The target was pre-mRNA cleavage complex 2 protein Pcf11-like isoform X1, from an arthropod, possibly just one domain of it: MFASKSKEVADEYISSLSDLTINSKPLINMLTMLAEDNIEHAPAIVQAVETHLQKVRSDIKLPVLYLIDSIVKNVNGNYLNLFTQNIVNTFCDVFEKVDENTRASMWKLRQTWNDVFPPKNYFH

The starting design was an 88-residue minibinder: MSISDEEVKKIAKEFKRRIKELEKLVKQVPPPFHRLFRRLFRMLYRLLEKLENASAEDREELVKKLEKRLRKVGKRIEELKEEFKDLQ

The two are predicted to dock like this:
């Protein structure tokens, strides 16, 4: 029922995530709109995004991090609380798996998060 | 004064016309983006159906929501058209 609906929403969002293979602001903005449209299913969307991030090639991980950034800054709501739960582990795991140029970009992104996520999440 | 049954039908018809116009404009956007736009149009049609079936008290909020989402989708189309116009 509602659990089945959340799974259906997450599966559709995962399918849409597969289109995010480059750092494209229009793509990230459209995926952010879909996340906003499905905010009542935010736990399933967050799990879908975090799972996708773990599975994709290292060169696609940065666009997905930019998507997380866009959702938390532009939709907010329950997404901030949900992403906060794993963001430190997620960021650190990705940081270890990407090349030096990507790590530099991730460092710049992290600098924008001091006013977004609680400070304890960035003690690395 | 709330939006009457007759008024909501006229408003929904105009929104449907605008969605169809955006669907035409997407054809000018590179094909890799078409699948994502189809999902955005599904969202817009779902909101339109919600408006058509809404009680009078919900109509004004749904109209505002649909207008906002329609404008955002239109903006994404124009951004992608501009970004890729030189490839045409």
């Amino acid at each position: 029922m509602f659990a089945s609906k959340s799974k259906e929403v997450a599966d559709e969002y995962i399918s849409s995530l597969s289109d995010l293979t480059i750092n494209s602001k229009p793509l990230i903005n459209m995926l952010t709109m879909l996340a906003e449209d499905n905010i009542e299913h935010a736990p399933a969307i967050v799990q879908a995004v975090e799972t996708h991030l773990q599975k994709v090639r290292s060169d696609i991980k940065l666009p997905v991090l930019y998507l997380i950034d866009s959702i938390v800054k532009n939709v907010n709501g329950n997404y901030l609380n949900l992403f906060t739960q794993n963001i430190v582990n997620t960021f650190c795991d990705v940081f270890e798996k990407v090349d030096e140029n990507t790590r530099a970009s991730m460092w710049k992104l992290r600098q924008t998060w001091n006013d977004v996520f609680p400070p304890k999440n960035y003690f690395h | 004064m709330s939006i009457s049954d007759e008024e909501v039908k006229k408003i929904a018809k105009e929104f449907k016309r605008r969605i169809k116009e955006l669907e035409k404009l997407v054809k000018q956007v590179p094909p890799p983006f078409h699948r994502l736009f189809r999902r955005l149009f599904r969202m817009l049609y779902r909101l339109l159906e919600k408006l058509e079936n809404a009680s009078a008290e919900d109509r004004e909020e749904l109209v505002k929501k649909l207008e906002k989402r329609l404008r955002k989708v239109g903006k994404r189309i124009e951004e992608l058209k501009e970004e890729f116009k030189d490839l045409q």

The site was mostly helical, with a hydrophobic center (P26, L27, M30, L31, M33 and L34) flanked by E12, S15, S16, S18 and D19 on one side and E36 and D37 on the other. The binder met it with helices 2 and 3. All structures and binding effects here were computed, not measured. Each variant was compared with the template, the best design up to that point, and all substitutions were in the binder.

## Variant 1: R39K

With R39K, the predicted association improved. On helix 2, arginine had hydrogen-bonded to target S15 and S16 and paired with D19. Lysine kept the S16 bond but turned to target E12, engaging its backbone and carboxylate, and lay against L34. The shorter cation probably fitted this acidic flank better, and the variant became the template.

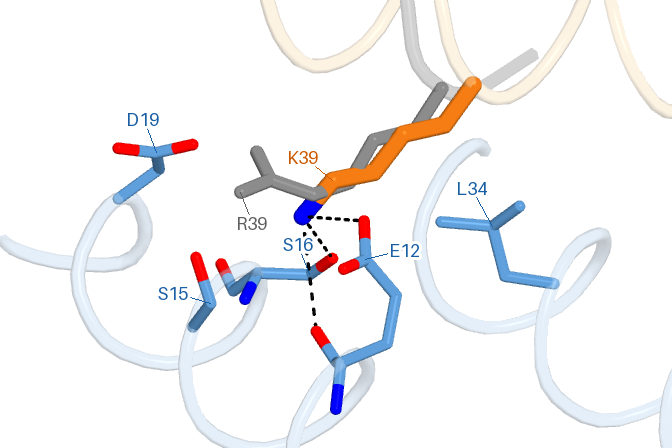
R39K, with the old side chain gray, the new one orange, and target E12, S15, S16, D19 and L34 blue. The close-ups each come from a single predicted structure, whose polar contacts are dashed; only those that persist from model to model count as bonds in the text.

## Variant 2: R35L

Introducing R35L lowered predicted binding. Arginine had hydrogen-bonded to target S15, whereas leucine found no lasting partner, and binder L36 lost touch with target D19. This polar edge apparently offered little to a hydrocarbon side chain, so R35 stayed.

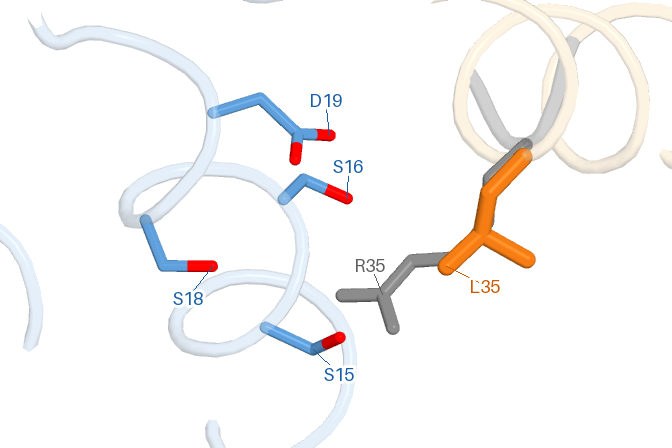
R35L beside target S15, S16, S18 and D19.

## Variant 3: L36N and L40M

The predicted affinity with L36N and L40M trailed the template's by a wide margin. Methionine kept L40's target partners, M30, M33 and L34. Asparagine hydrogen-bonded to target S16 and D19 but brought a polar amide against M30 and L34, a plausible cost, though not isolated here. Both were discarded.

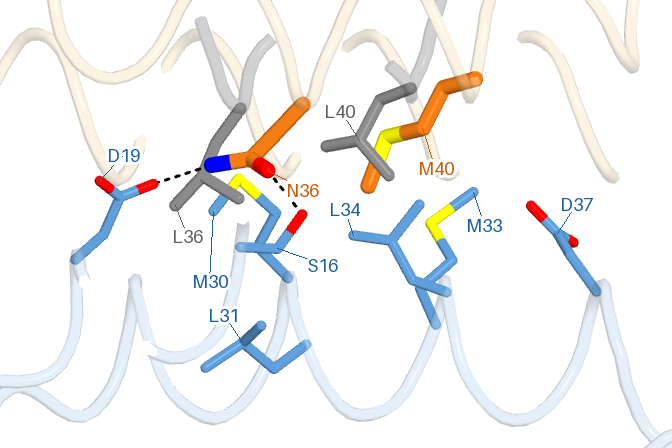
L36N and L40M near target S16, D19, M30, M33 and L34.

## Variant 4: D5S and R76S

With D5S and R76S present, the modelled hold tightened. Position 5, on helix 1, had no lasting target contact either way. On helix 3, R76 had stretched across target P26, N29 and M30; serine touched only M30, while binder V73 and L80 gained contact with target M33 and L27, respectively. A smaller residue may have let the helix settle, although neither substitution was tested alone. Both were carried forward.

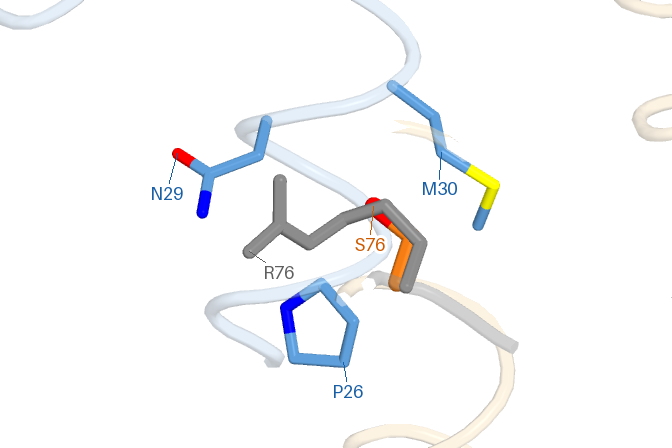
R76S beside target P26, N29 and M30.

## Variant 5: K39R and E83M

With K39R and E83M, the binder was predicted to grip worse. Arginine added polar contacts with target E12 and S15, while methionine stayed on target P26 but gave up E83's hydrogen bond to S24. That loss may have mattered, and variant 1 had already favored lysine at 39. The template stood.

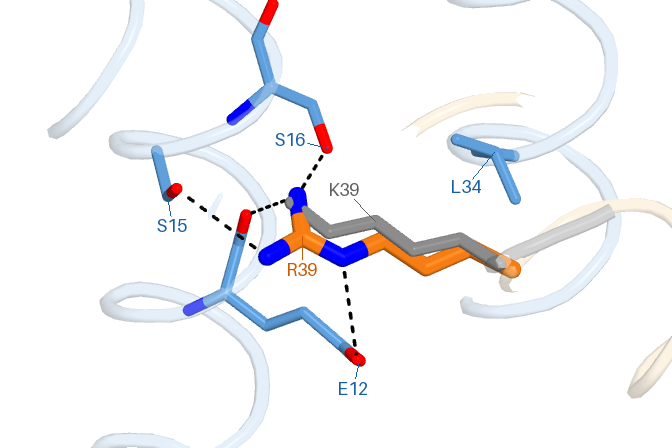
K39R among target E12, S15, S16 and L34.

## Variant 6: L80K and L87V

The computed interaction of the L80K and L87V variant lost much of the template's strength. L80 had covered target P26, L27 and M30; lysine left that patch, and binder F33 also lost target L27. Position 87 had no lasting contact before or after, so lost hydrophobic packing seemed the likelier cause. Neither was kept.

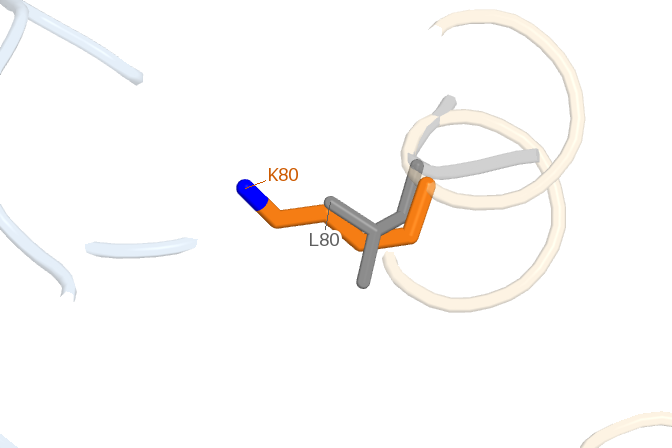
L80K, with the old binder laid onto the new pose and no target residue near enough to draw.

## Variant 7: L36F and R42A

With L36F and R42A, the predicted association deteriorated sharply. Phenylalanine reached beyond target M30 to S16, D19, L27 and L31, while alanine removed the salt bridge to target E12. Crowding by the ring, the missing charge pair, or both could have outweighed the wider contact. Both were dropped.

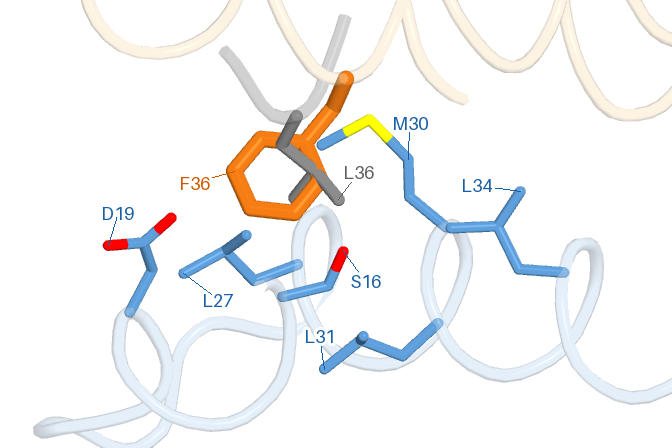
L36F among target S16, D19, L27, M30, L31 and L34.

## Variant 8: S76K and L80I

Introducing S76K and L80I greatly lowered predicted binding. Lysine spanned target P26, N29 and M30, as the original arginine had, and isoleucine kept P26 but lost L27 and M30. A long cation at 76 and a beta-branched residue at 80 may each have disturbed the seating of helix 3. The template was unchanged.

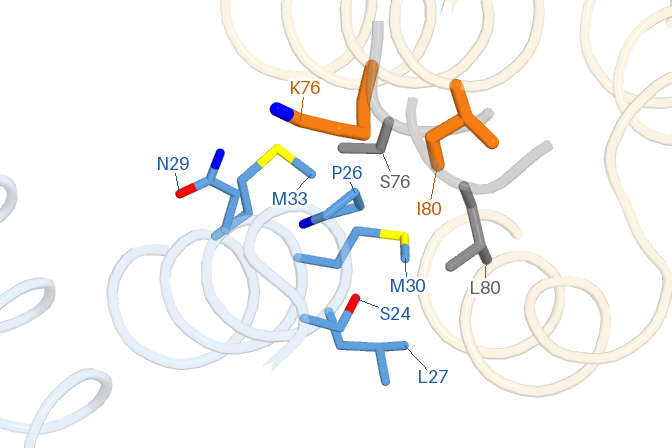
S76K and L80I near target P26, L27, N29 and M30.

## Variant 9: K72L and S76N

The predicted affinity with K72L and S76N roughly equalled the template's. Leucine lay on target M33 as lysine had, and asparagine kept M30 while adding P26 and a hydrogen bond to N29. The extra contacts brought no evident net benefit, and the pair was not adopted.

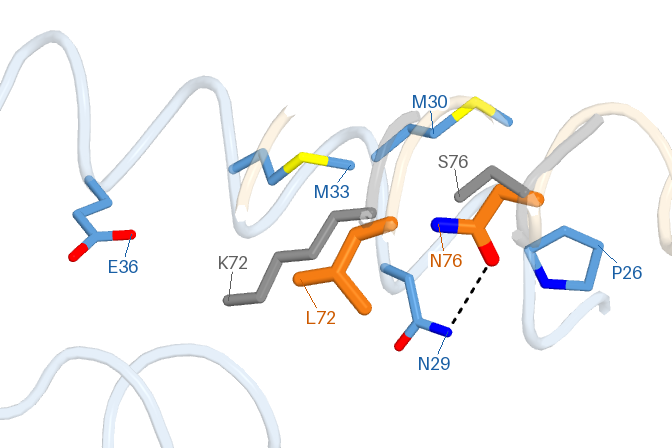
K72L and S76N beside target P26, N29, M30, M33 and E36.

## Variant 10: K68R

With K68R present, the modelled hold stayed about the same. Arginine formed a salt bridge to target E36 where lysine had had no regular partner. Such peripheral pairs often gain little over contact with water, which might explain the result. K68 remained.

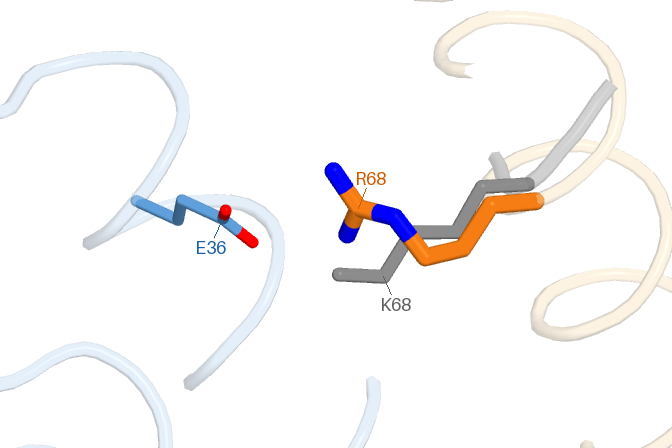
K68R beside target E36.

## Variant 11: R69F and K72L

With R69F and K72L, the binder was predicted to grip better. Phenylalanine gave up R69's salt bridges to target E36 and D37 but still rested on M33 and E36, and leucine kept M33. Binder K68 now paired with target E36, and binder K39 with target E12. A more hydrophobic surround for M33 plausibly helped, though the credit could not be divided. This became the template.

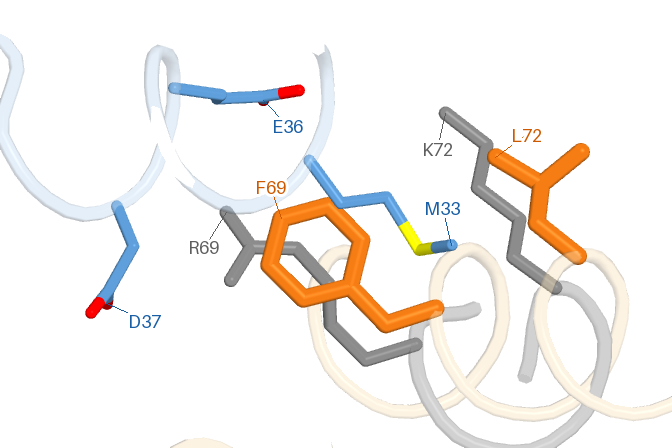
R69F and K72L around target M33, E36 and D37.

## Variant 12: L47D

The computed interaction of the L47D variant kept roughly the template's strength. Leucine had only grazed target D37, and aspartate put a like charge near it. Binder K65 gained a salt bridge to that same residue, and binder M43 reached target L34, perhaps offsetting the repulsion. L47 was retained.

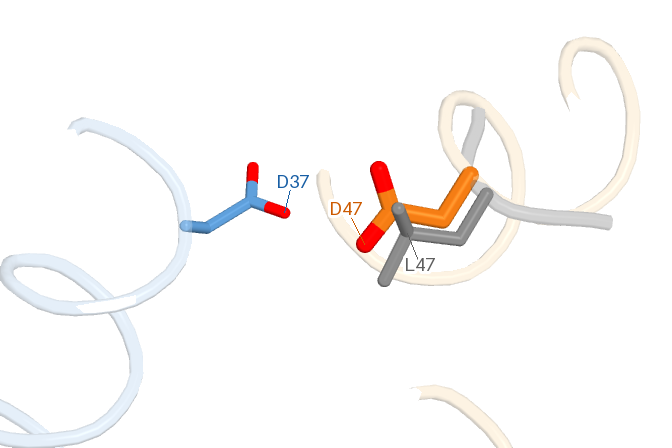
L47D beside target D37.

## Variant 13: L80Q and E83N

With L80Q and E83N, the predicted association deteriorated badly. Glutamine still touched target P26, and position 83 was marginal before and after, so the contacts did not explain the drop. It did fit a preference for leucine at 80, as in variants 6 and 8. Neither was kept.

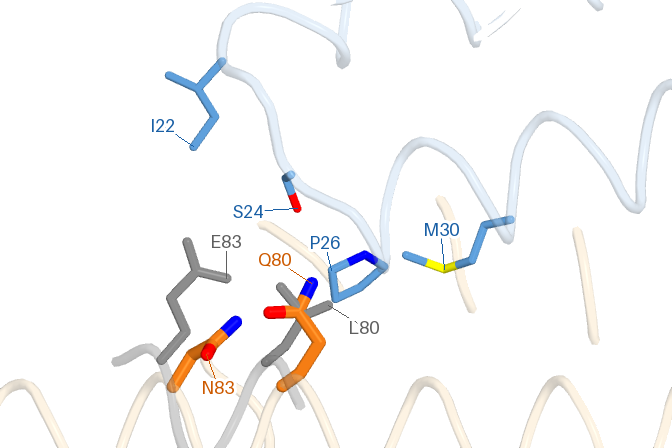
L80Q and E83N near target I22, S24, P26 and M30.

## Variant 14: L36R

Introducing L36R lowered predicted binding steeply. Arginine paired with target D19 but abandoned leucine's contacts with S16 and M30, and binder R35, K39 and R42 lost polar links to target S18, S15 and E12, respectively. The new salt bridge apparently could not repay that disruption along helix 2, and L36 stayed.

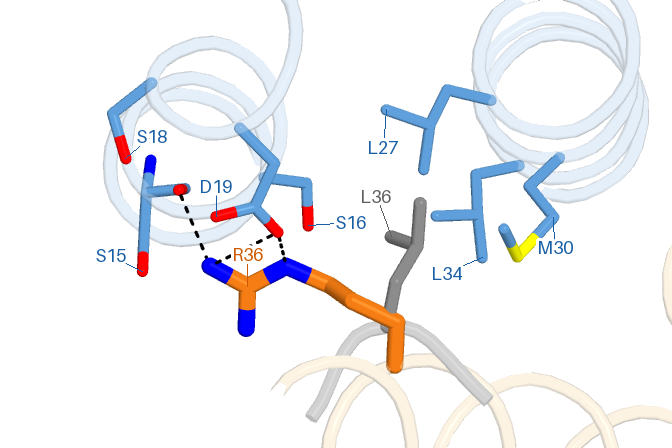
L36R among target S15, S16, S18, D19 and M30.

## Variant 15: V73T and D86K

The predicted affinity with V73T and D86K about matched the template's. Threonine only brushed target M33, where valine had packed, and position 86 had no lasting contact with either charge. The valine contact therefore seemed minor. The template stood.

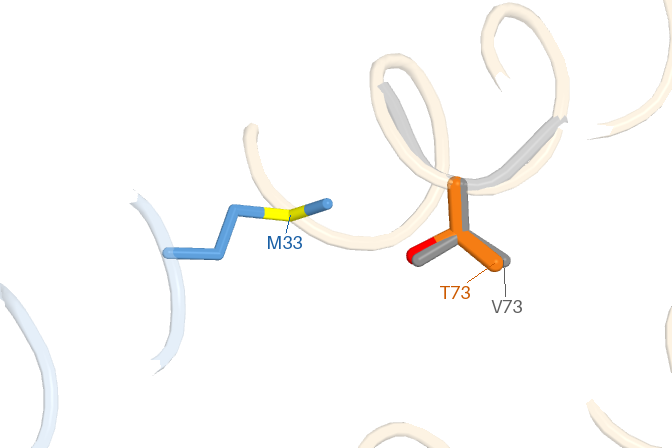
V73T beside target M33.

## Variant 16: I11Y and L47D

With I11Y and L47D present, the modelled hold was little changed. Neither residue at 11, on helix 1, engaged the target. Aspartate again sat near target D37, with the same possibly compensating contacts as in variant 12. Neither was adopted.

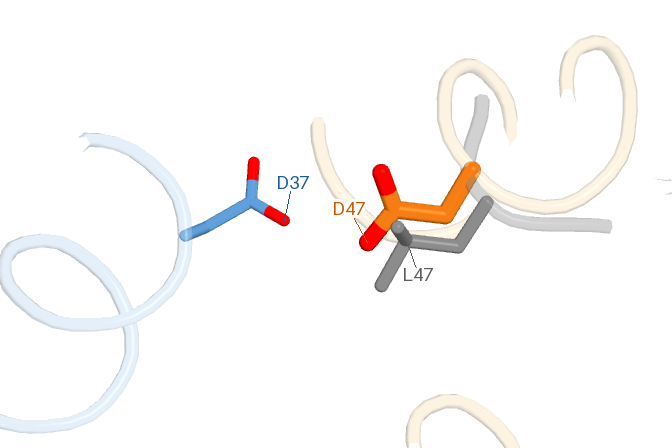
L47D near target D37.

## Variant 17: V73T and I77L

With V73T and I77L, the binder was predicted to grip about as well as before. Threonine again eased off target M33, and position 77 stayed out of regular contact. Binder L36, S76 and L80 picked up target D19, P26 and L27, respectively, without a net gain, so the template remained.

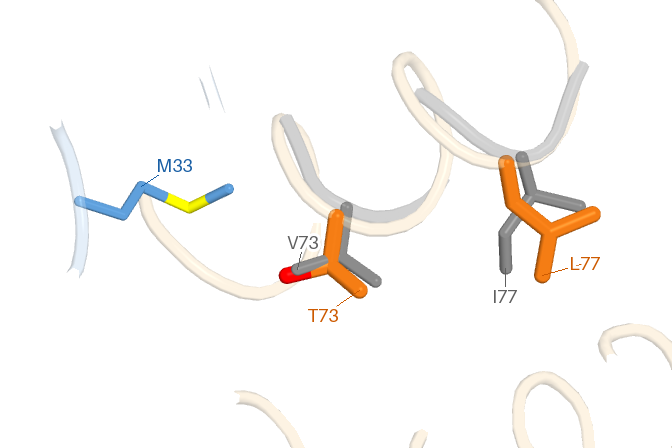
V73T and I77L near target M33.

## The final design

The best design was variant 11, which carried D5S, R39K, R69F, K72L and R76S. It was predicted to bind far better than the start, with a confidently modelled interface.

Its sequence was: MSISSEEVKKIAKEFKRRIKELEKLVKQVPPPFHRLFRKLFRMLYRLLEKLENASAEDREELVKKLEKFLRLVGKSIEELKEEFKDLQ

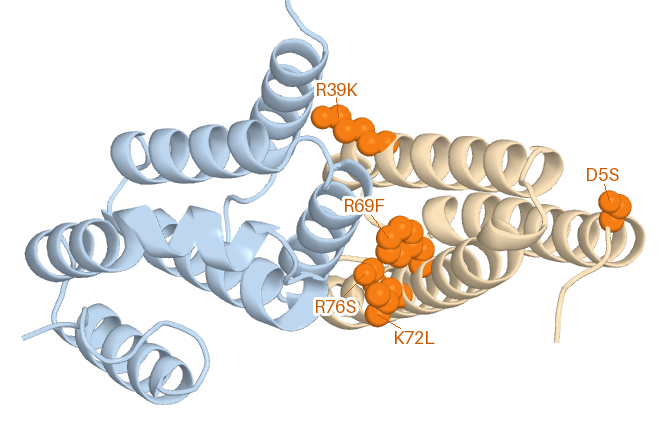
The final complex, with the target pale blue, the binder pale orange, and side chains that differ from the start as orange spheres.

## What this target wanted

The predictions favored a hydrophobic center with polar, mostly cationic flanks. On helix 2, binder F33, L36, F37 and L40 covered target L27, M30, M33 and L34. Binder R35, K39 and R42 served the target's E12-to-D19 flank, with lysine preferred to arginine at 39, while binder R46 and K68 met target D37 and E36. On helix 3, the favored combination put hydrophobic F69 and L72 on target M33, a small residue at 76 over target M30, and leucine at 80 on target P26.

The main things to avoid were replacements of binder L36 or L80: every variant that changed either was predicted to bind far worse, although only L36R was tested alone. Leucine at 35 was also disfavored, as, less certainly, was a long cation at 76. Binder positions 11, 47, 68, 73, 77 and 86 tolerated the substitutions tried, and an added hydrogen bond or salt bridge was no reliable sign of tighter predicted binding.